# Side-chain changes in a minibinder against an ABM domain-containing protein

The target is an ABM domain-containing protein from Pseudomonadota.

Target sequence: MTAPITVIAQIKLAKGKTEKDLLTASDAFEVGFASKQPGILRRELVRKPDGTYLDVVKFRSANDMDVVIEKEKTSEICHAFFSVMDMTDEEFEVCQSLKTYE

Starting binder sequence: SDRAELEAKEAELVALLKAGREKEGKRLLKRIFDRFKDASPDVQKHLAEVYYQARYLIIQYRLSQ

Here is the predicted structure of the unmutated complex.
């Protein structure tokens, strides 16, 4: 399976963290990790009306996503991003990416 | 030790998720986070690794359906 996929992950802030903390961590994650992954084609961080967030990531393929996740496991930058989130109720959707318009 | 307990729970989590038992896996993952939230930095680092492994396994199973 070589088709691109889009993973939509819900993010909730950890206790005591703010949106500013999230944006700061997300910038560091992008510069130090995500932008260096050929398997990550696009990222968008959005705020929902209810005040929670979605991280929308397009991966080049499912195999490329597997490579990225394996690198995330031992990345201090990714662990710092993880630390601003409440991971106890994380939900996500895995979608086939049909069309992207730029 | 905390690390050994975490590794044993991780093995249980991996087995559940490979079997496609996502709800049970998520419940176990929540208990793992609650149990180790105040553990040492080394254990917290491993907890992050467990989270990413769980995410990977859930996605793999969903894609196989």
């Amino acid at each position: 399976m070589t088709a691109p996929i889009t993973v939509i992950a819900q993010i909730k802030l950890a206790k005591g963290k703010t949106e500013k903390d999230l944006l700061t961590a997300s910038d560091a994650f992008e510069v130090g990790f995500a932008s260096k992954q050929p398997g990550i084609l696009r990222r968008e961080l959005v705020r929902k009306p209810d005040g929670t967030y979605l991280d929308v990531v397009k991966f080049r393929s499912a195999n490329d996503m597997d490579v990225v996740i394996e690198k995330e496991k031992t990345s201090e930058i990714c662990h710092a991003f993880f630390s601003v989130m409440d991971m106890t109720d994380e939900e996500f959707e895995v979608c086939q990416s049909l069309k992207t318009y730029e | 030790s905390d690390r050994a307990e975490l590794e044993a729970k991780e093995a249980e989590l991996v087995a559940l998720l490979k079997a496609g038992r996502e709800k049970e896996g998520k419940r176990l993952l929540k208990r793992i986070f609650d149990r180790f939230k105040d553990a040492s930095p080394d254990v917290q680092k491993h907890l992050a690794e467990v989270y990413y492994q769980a995410r990977y396994l859930i996605i793999q199973y969903r894609l196989s359906q």

Every structure here is computed, and every binding outcome is inferred from those models rather than measured.

## Candidate 1: E49D and R55H

If E49D and R55H were made, binding would probably be severely compromised. In the starting design, our first baseline, both positions lie on binder helix 3, with Glu49 against target Lys73 and Arg55 against target Phe92. The variant cannot be placed reliably on the target, so its contacts are unknown. Both side chains lose reach, but neither change can be blamed alone.

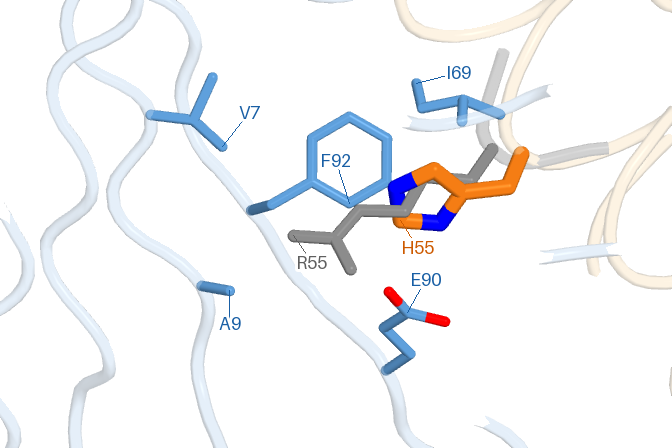
R55H, with the old side chain in gray, the new one in orange, and target residues including Ile69, Glu90 and Phe92 in blue. Each close-up shows one of several predicted models, with close polar atoms joined by dashes; the text goes by what most predictions agree on, which may be fewer bonds.

## Candidate 2: Y52I and R62K

The Y52I and R62K variant, set against the baseline, is predicted to be a far stronger binder. On helix 3, Ile52 gives up the tyrosine's hydrogen bond to the backbone of target Cys78, stays against target Glu72 and Lys73, and adds target Phe82, a natural partner for a nonpolar side chain. Binder Lys62 loses the arginine's hydrogen bond to the backbone of target Phe92, but lies against both that residue and target Val94.

Nonpolar contact may be worth more here than the lost hydrogen bonds, though this comparison cannot divide the credit. Both changes enter the baseline.

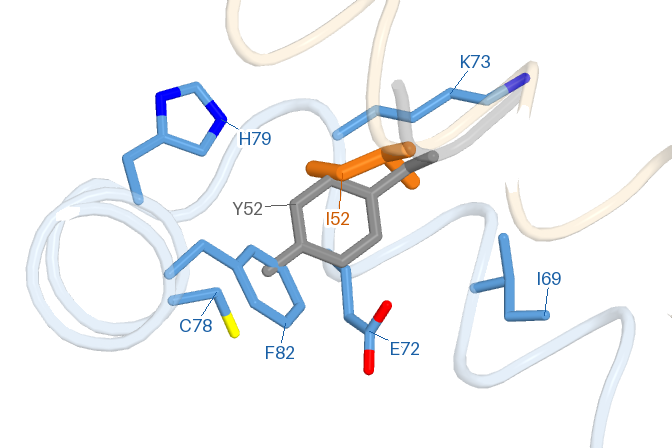
Y52I among target residues including Glu72, Lys73, Cys78 and Phe82.

## Candidate 3: I59A

Following I59A, the binder is expected to bind much more weakly. Ile59, on helix 3, fits into a hydrophobic patch formed by target Val7, Met65, Phe92 and Val94. Alanine no longer reaches the valines and probably leaves the patch underfilled. The baseline keeps isoleucine.

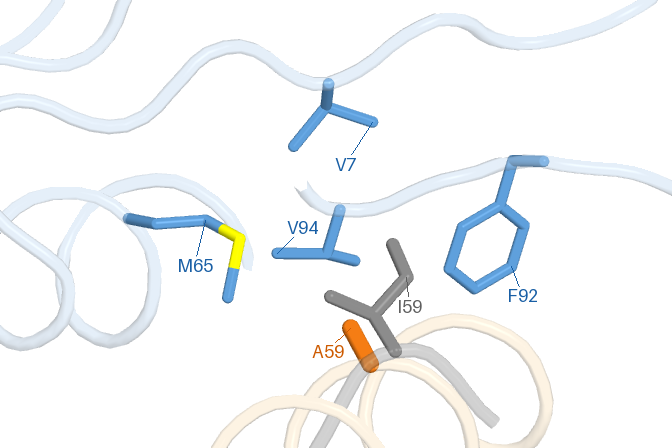
I59A with target Val7, Met65, Phe92 and Val94.

## Candidate 4: R55M and L63I

If R55M and L63I were made, binding would probably be about the same. Binder Met55 still meets target Phe92, but lacks the arginine's salt bridges to target Glu72 and Glu90 and its contact with target Phe82. Near the end of helix 3, Ile63 keeps the leucine's contact with target Val94 and loses target Ile5.

The salt bridges therefore seem dispensable, unless one change offsets the other. Neither is carried forward.

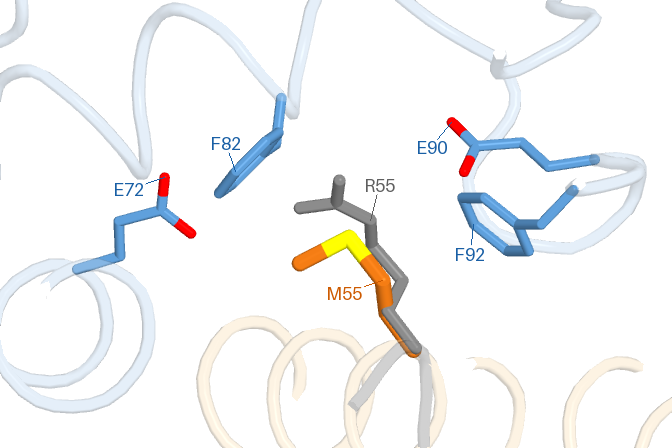
R55M with target Glu72, Phe82, Glu90 and Phe92.

## Candidate 5: Y51M and I52E

The Y51M and I52E variant is a weaker predicted binder than the baseline. Tyr51, on helix 3, rests against target Phe82, Met87 and Glu90 and hydrogen-bonds to that glutamate, whereas methionine retains only Met87. Binder Glu52 still touches target Lys73 and Phe82 but brings a negative charge close to target Glu72. Lost contact, charge repulsion or both could explain the result, and the baseline stands.

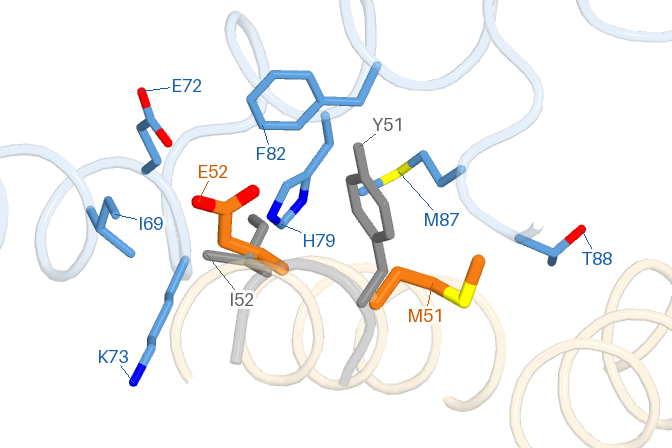
Y51M and I52E among target residues including Glu72, Lys73, Phe82 and Met87.

## Candidate 6: F33N and I59T

Following F33N and I59T, modelled binding is far weaker. On helix 2, Phe33 covers target Met87 and Thr88, while asparagine reaches only Thr88. Binder Thr59 keeps target Met65 and Val94 but loses Val7 and Phe92.

Each change puts a smaller, polar group beside nonpolar target side chains. The loss is consistent with I59A, although the share due to F33N is unknown. Both changes are dropped.

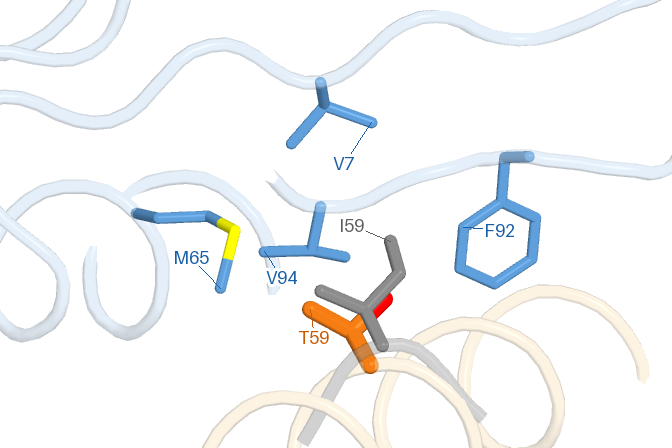
I59T with target Val7, Met65, Phe92 and Val94.

## Candidate 7: L63S

If L63S were made, binding would probably be compromised. Binder Leu63 sits against Ile5 and Val94 on the target's strands, whereas serine only grazes target Ala62, Met65 and Val94. Hydrogen bonds from binder Gln53 to target Lys73 and from binder Gln60 to target Asp66 also disappear. Since isoleucine was tolerated alongside R55M, position 63 appears to need nonpolar bulk more than one exact shape. Leucine stays.

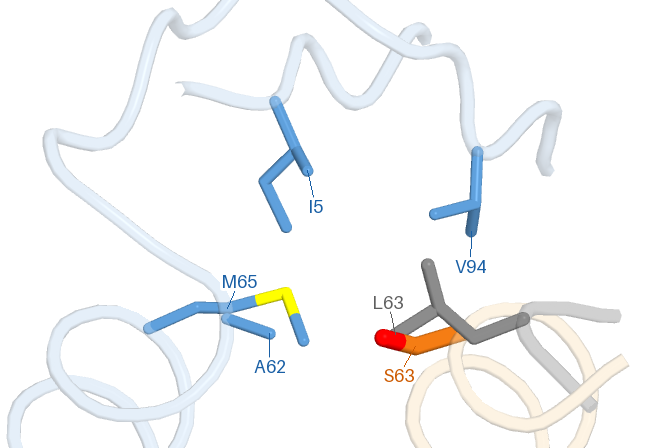
L63S with target Ile5, Ala62, Met65 and Val94.

## Candidate 8: K62A

The K62A variant, set against the baseline, is computed to be a much weaker binder. Alanine preserves the contact with target Val94 but loses target Phe92, and no other contact changes. Lysine carries a long hydrocarbon stem beneath its charge, and laying that stem against the aromatic residue may be its main contribution. The baseline keeps Lys62.

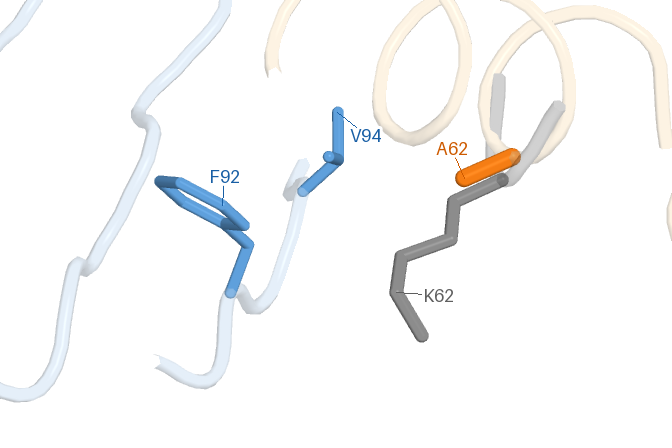
K62A with target Phe92 and Val94.

## Candidate 9: A48M

Following A48M, the binder is predicted to bind more strongly. Ala48, on helix 3, touches only target His79, while methionine also extends to target Phe82 and Met87. Elsewhere, binder Ile58 regains contact with target Phe92. The longer, flexible side chain probably fills space that alanine leaves open, and A48M joins the baseline.

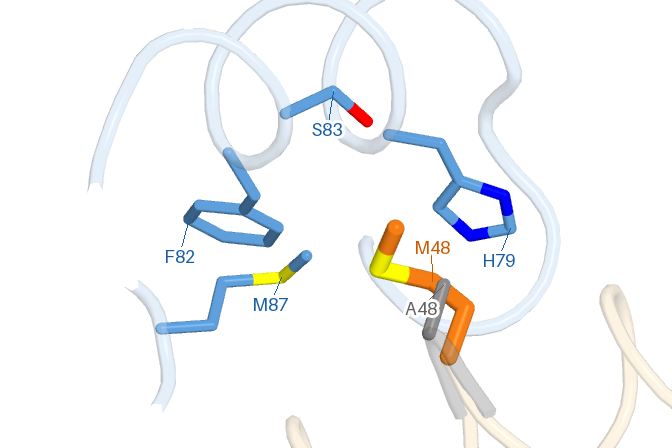
A48M with target His79, Phe82, Ser83 and Met87.

## Candidate 10: K62R

If K62R were made, restoring the starting residue, binding would probably be greatly compromised. Arginine recovers the hydrogen bond to the backbone of target Phe92 but loses target Val94. Binder Lys30 also parts from target Thr88, and binder Arg55 from target Phe82.

Positive charge alone is evidently not enough. Of the residues tried here, only lysine spans target Phe92 and Val94, which suggests that R62K contributed to the gain in candidate 2. Lysine stays.

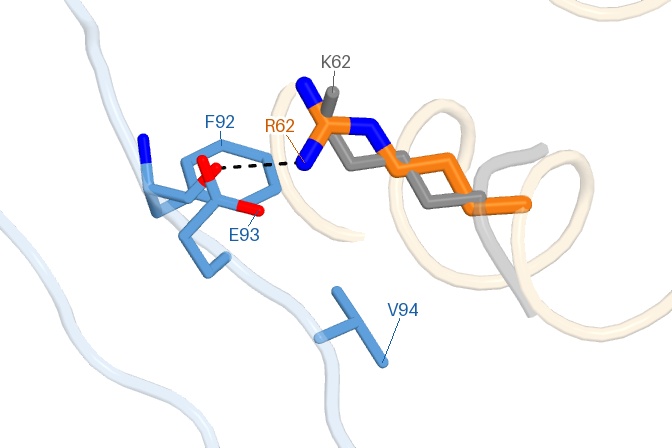
K62R with target Phe92, Glu93 and Val94.

## Candidate 11: M48Q and Y56Q

The M48Q and Y56Q variant is predicted to be roughly equivalent to the baseline. Binder Gln48 keeps target His79 and Met87, and exchanges contact with target Phe82 for a hydrogen bond to Ser83. Further along helix 3, Tyr56 lies against target Asp66 and Ile69; glutamine keeps Ile69 and hydrogen-bonds to target Asp66 and Lys73.

The new hydrogen bonds may balance the losses, which include the salt bridge from binder Arg55 to target Glu90. Neither change is adopted.

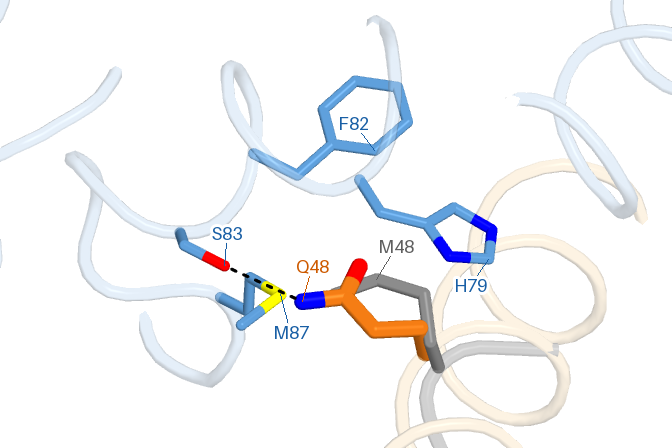
M48Q with target His79, Phe82, Ser83 and Met87.

## Candidate 12: I52V

Following I52V, the binder is expected to bind about as strongly as before. Valine meets target Glu72, Lys73 and Phe82 just as isoleucine does. A compact, branched nonpolar side chain seems sufficient, with isoleucine's extra carbon adding little. The baseline retains Ile52.

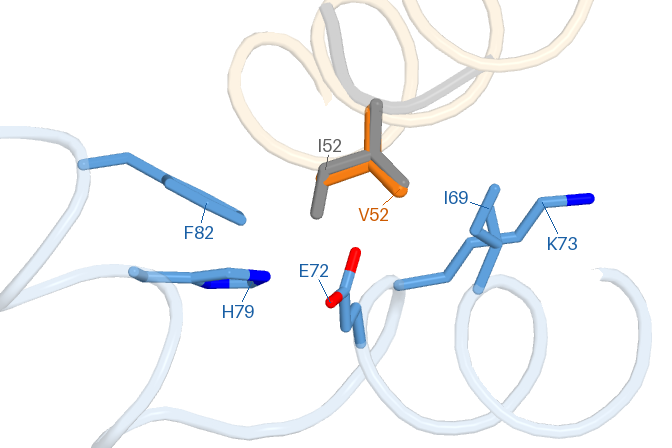
I52V among target residues including Glu72, Lys73 and Phe82.

## Candidate 13: R55W

If R55W were made, binding would probably be weakened. In this baseline, Arg55 contacts target Phe82 and Phe92 and forms a salt bridge with target Glu90. Tryptophan keeps Phe92 but otherwise leans on target Ile69 and Glu72, and binder Ile58 loses its contact with target Phe92.

Methionine also lacked the salt bridge yet was tolerated alongside L63I, so the bulky, rigid ring is a likelier cause than the missing charge. Arginine stays.

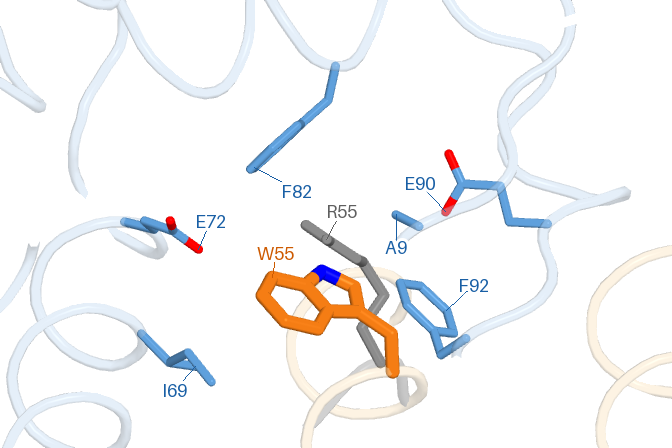
R55W among target residues including Ile69, Glu72, Phe82, Glu90 and Phe92.

## Candidate 14: Y51R

The Y51R variant, set against the baseline, is modelled as a far weaker binder. Arginine still touches target Met87 and replaces the hydrogen bond to target Glu90 with a salt bridge, but loses target Phe82. Methionine lost that contact too, in candidate 5. The tyrosine ring probably provides a fit that a charge pair cannot replace, and it remains in the baseline.

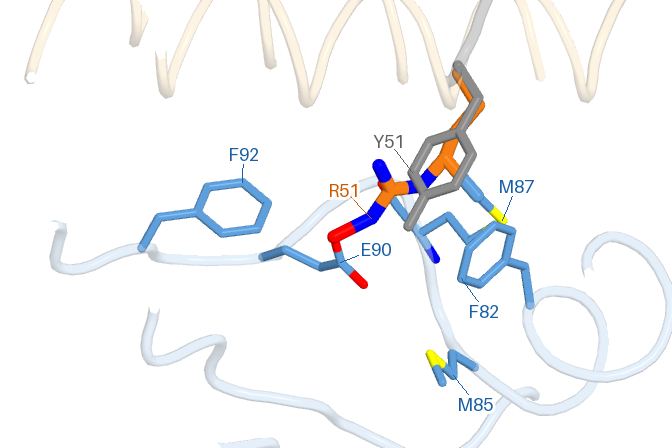
Y51R among target residues including Phe82, Met87 and Glu90.

## Candidate 15: L29F

Following L29F, predicted binding is stronger. Leu29, on helix 2, only brushes Met87 and Thr88 in a target loop. Phenylalanine settles against both, with no change in contacts elsewhere. The larger side chain presumably closes a gap between helix and loop, and L29F is carried forward.

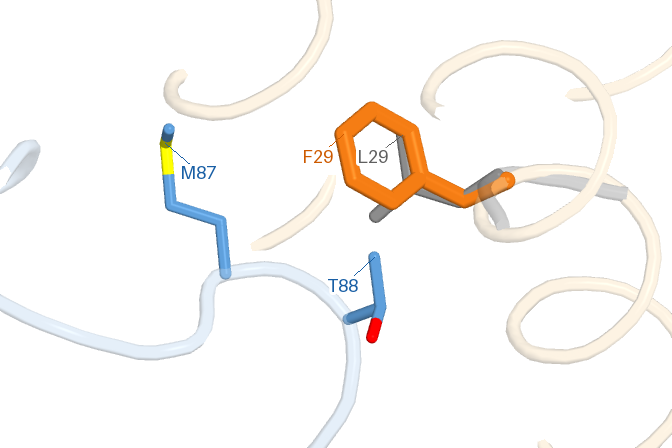
L29F with target Met87 and Thr88.

## Candidate 16: Y56L and I59F

If Y56L and I59F were made, binding would probably be improved. Binder Leu56 loses the hydrogen bond that tyrosine makes to target Asp66 in this baseline, but stays against target Asp66 and Ile69 and adds Glu70. Binder Phe59 keeps target Val7, Met65, Phe92 and Val94 and also reaches Ile69.

Fuller coverage of this hydrophobic patch would agree with the losses in the alanine and threonine variants, although neither change is tested alone. Both enter the baseline.

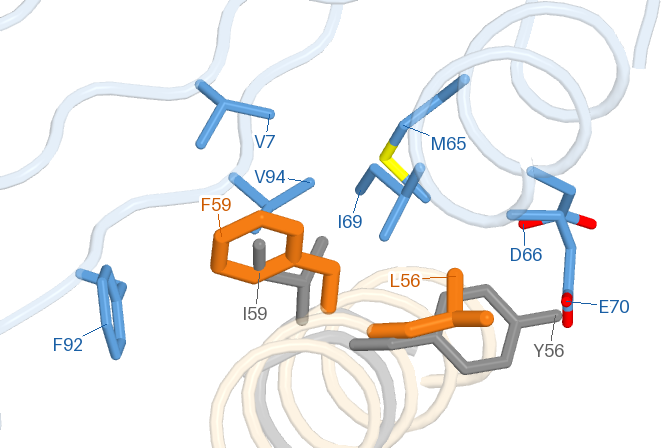
Y56L and I59F with target Val7, Met65, Asp66, Ile69, Glu70, Phe92 and Val94.

## The resulting design

Candidate 16 is the best design overall and is predicted to bind far more strongly than the start. It carries L29F, A48M, Y52I, Y56L, I59F and R62K.

Final binder sequence: SDRAELEAKEAELVALLKAGREKEGKRLFKRIFDRFKDASPDVQKHLMEVYIQARLLIFQYKLSQ

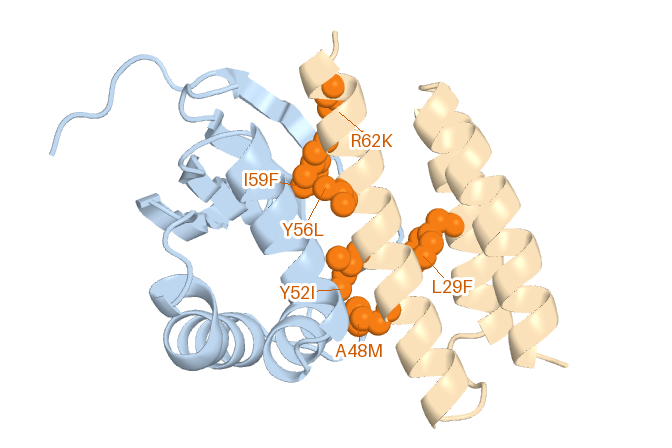
The final complex, with the target in pale blue, the binder in pale orange and the side chains that differ from the start as orange spheres.

## What this target wants from a binder

The predictions favor broad nonpolar contact along binder helix 3. The clearest preferences are tyrosine at 51 against target Phe82, Met87 and Glu90, a large hydrophobic residue at 59 in the patch around target Val7 and Met65, and lysine at 62 across target Phe92 and Val94. They also favor a long side chain such as methionine at 48, isoleucine or valine at 52, and nonpolar bulk at 63. On helix 2, phenylalanine at 29 joins Phe33 against the target loop containing Met87.

Binder position 55 appears to suit a long, flexible side chain, charged or not, while 56 seems permissive, though it was changed only alongside other positions.

The predictions argue against small side chains at 59, 62 or 63, arginine at 51 or 62, and tryptophan at 55. Paired changes also cast doubt on an acidic residue at 52, beside target Glu72, and on a small polar one at 33. Across these models, a new hydrogen bond or salt bridge at best breaks even when it costs nonpolar contact.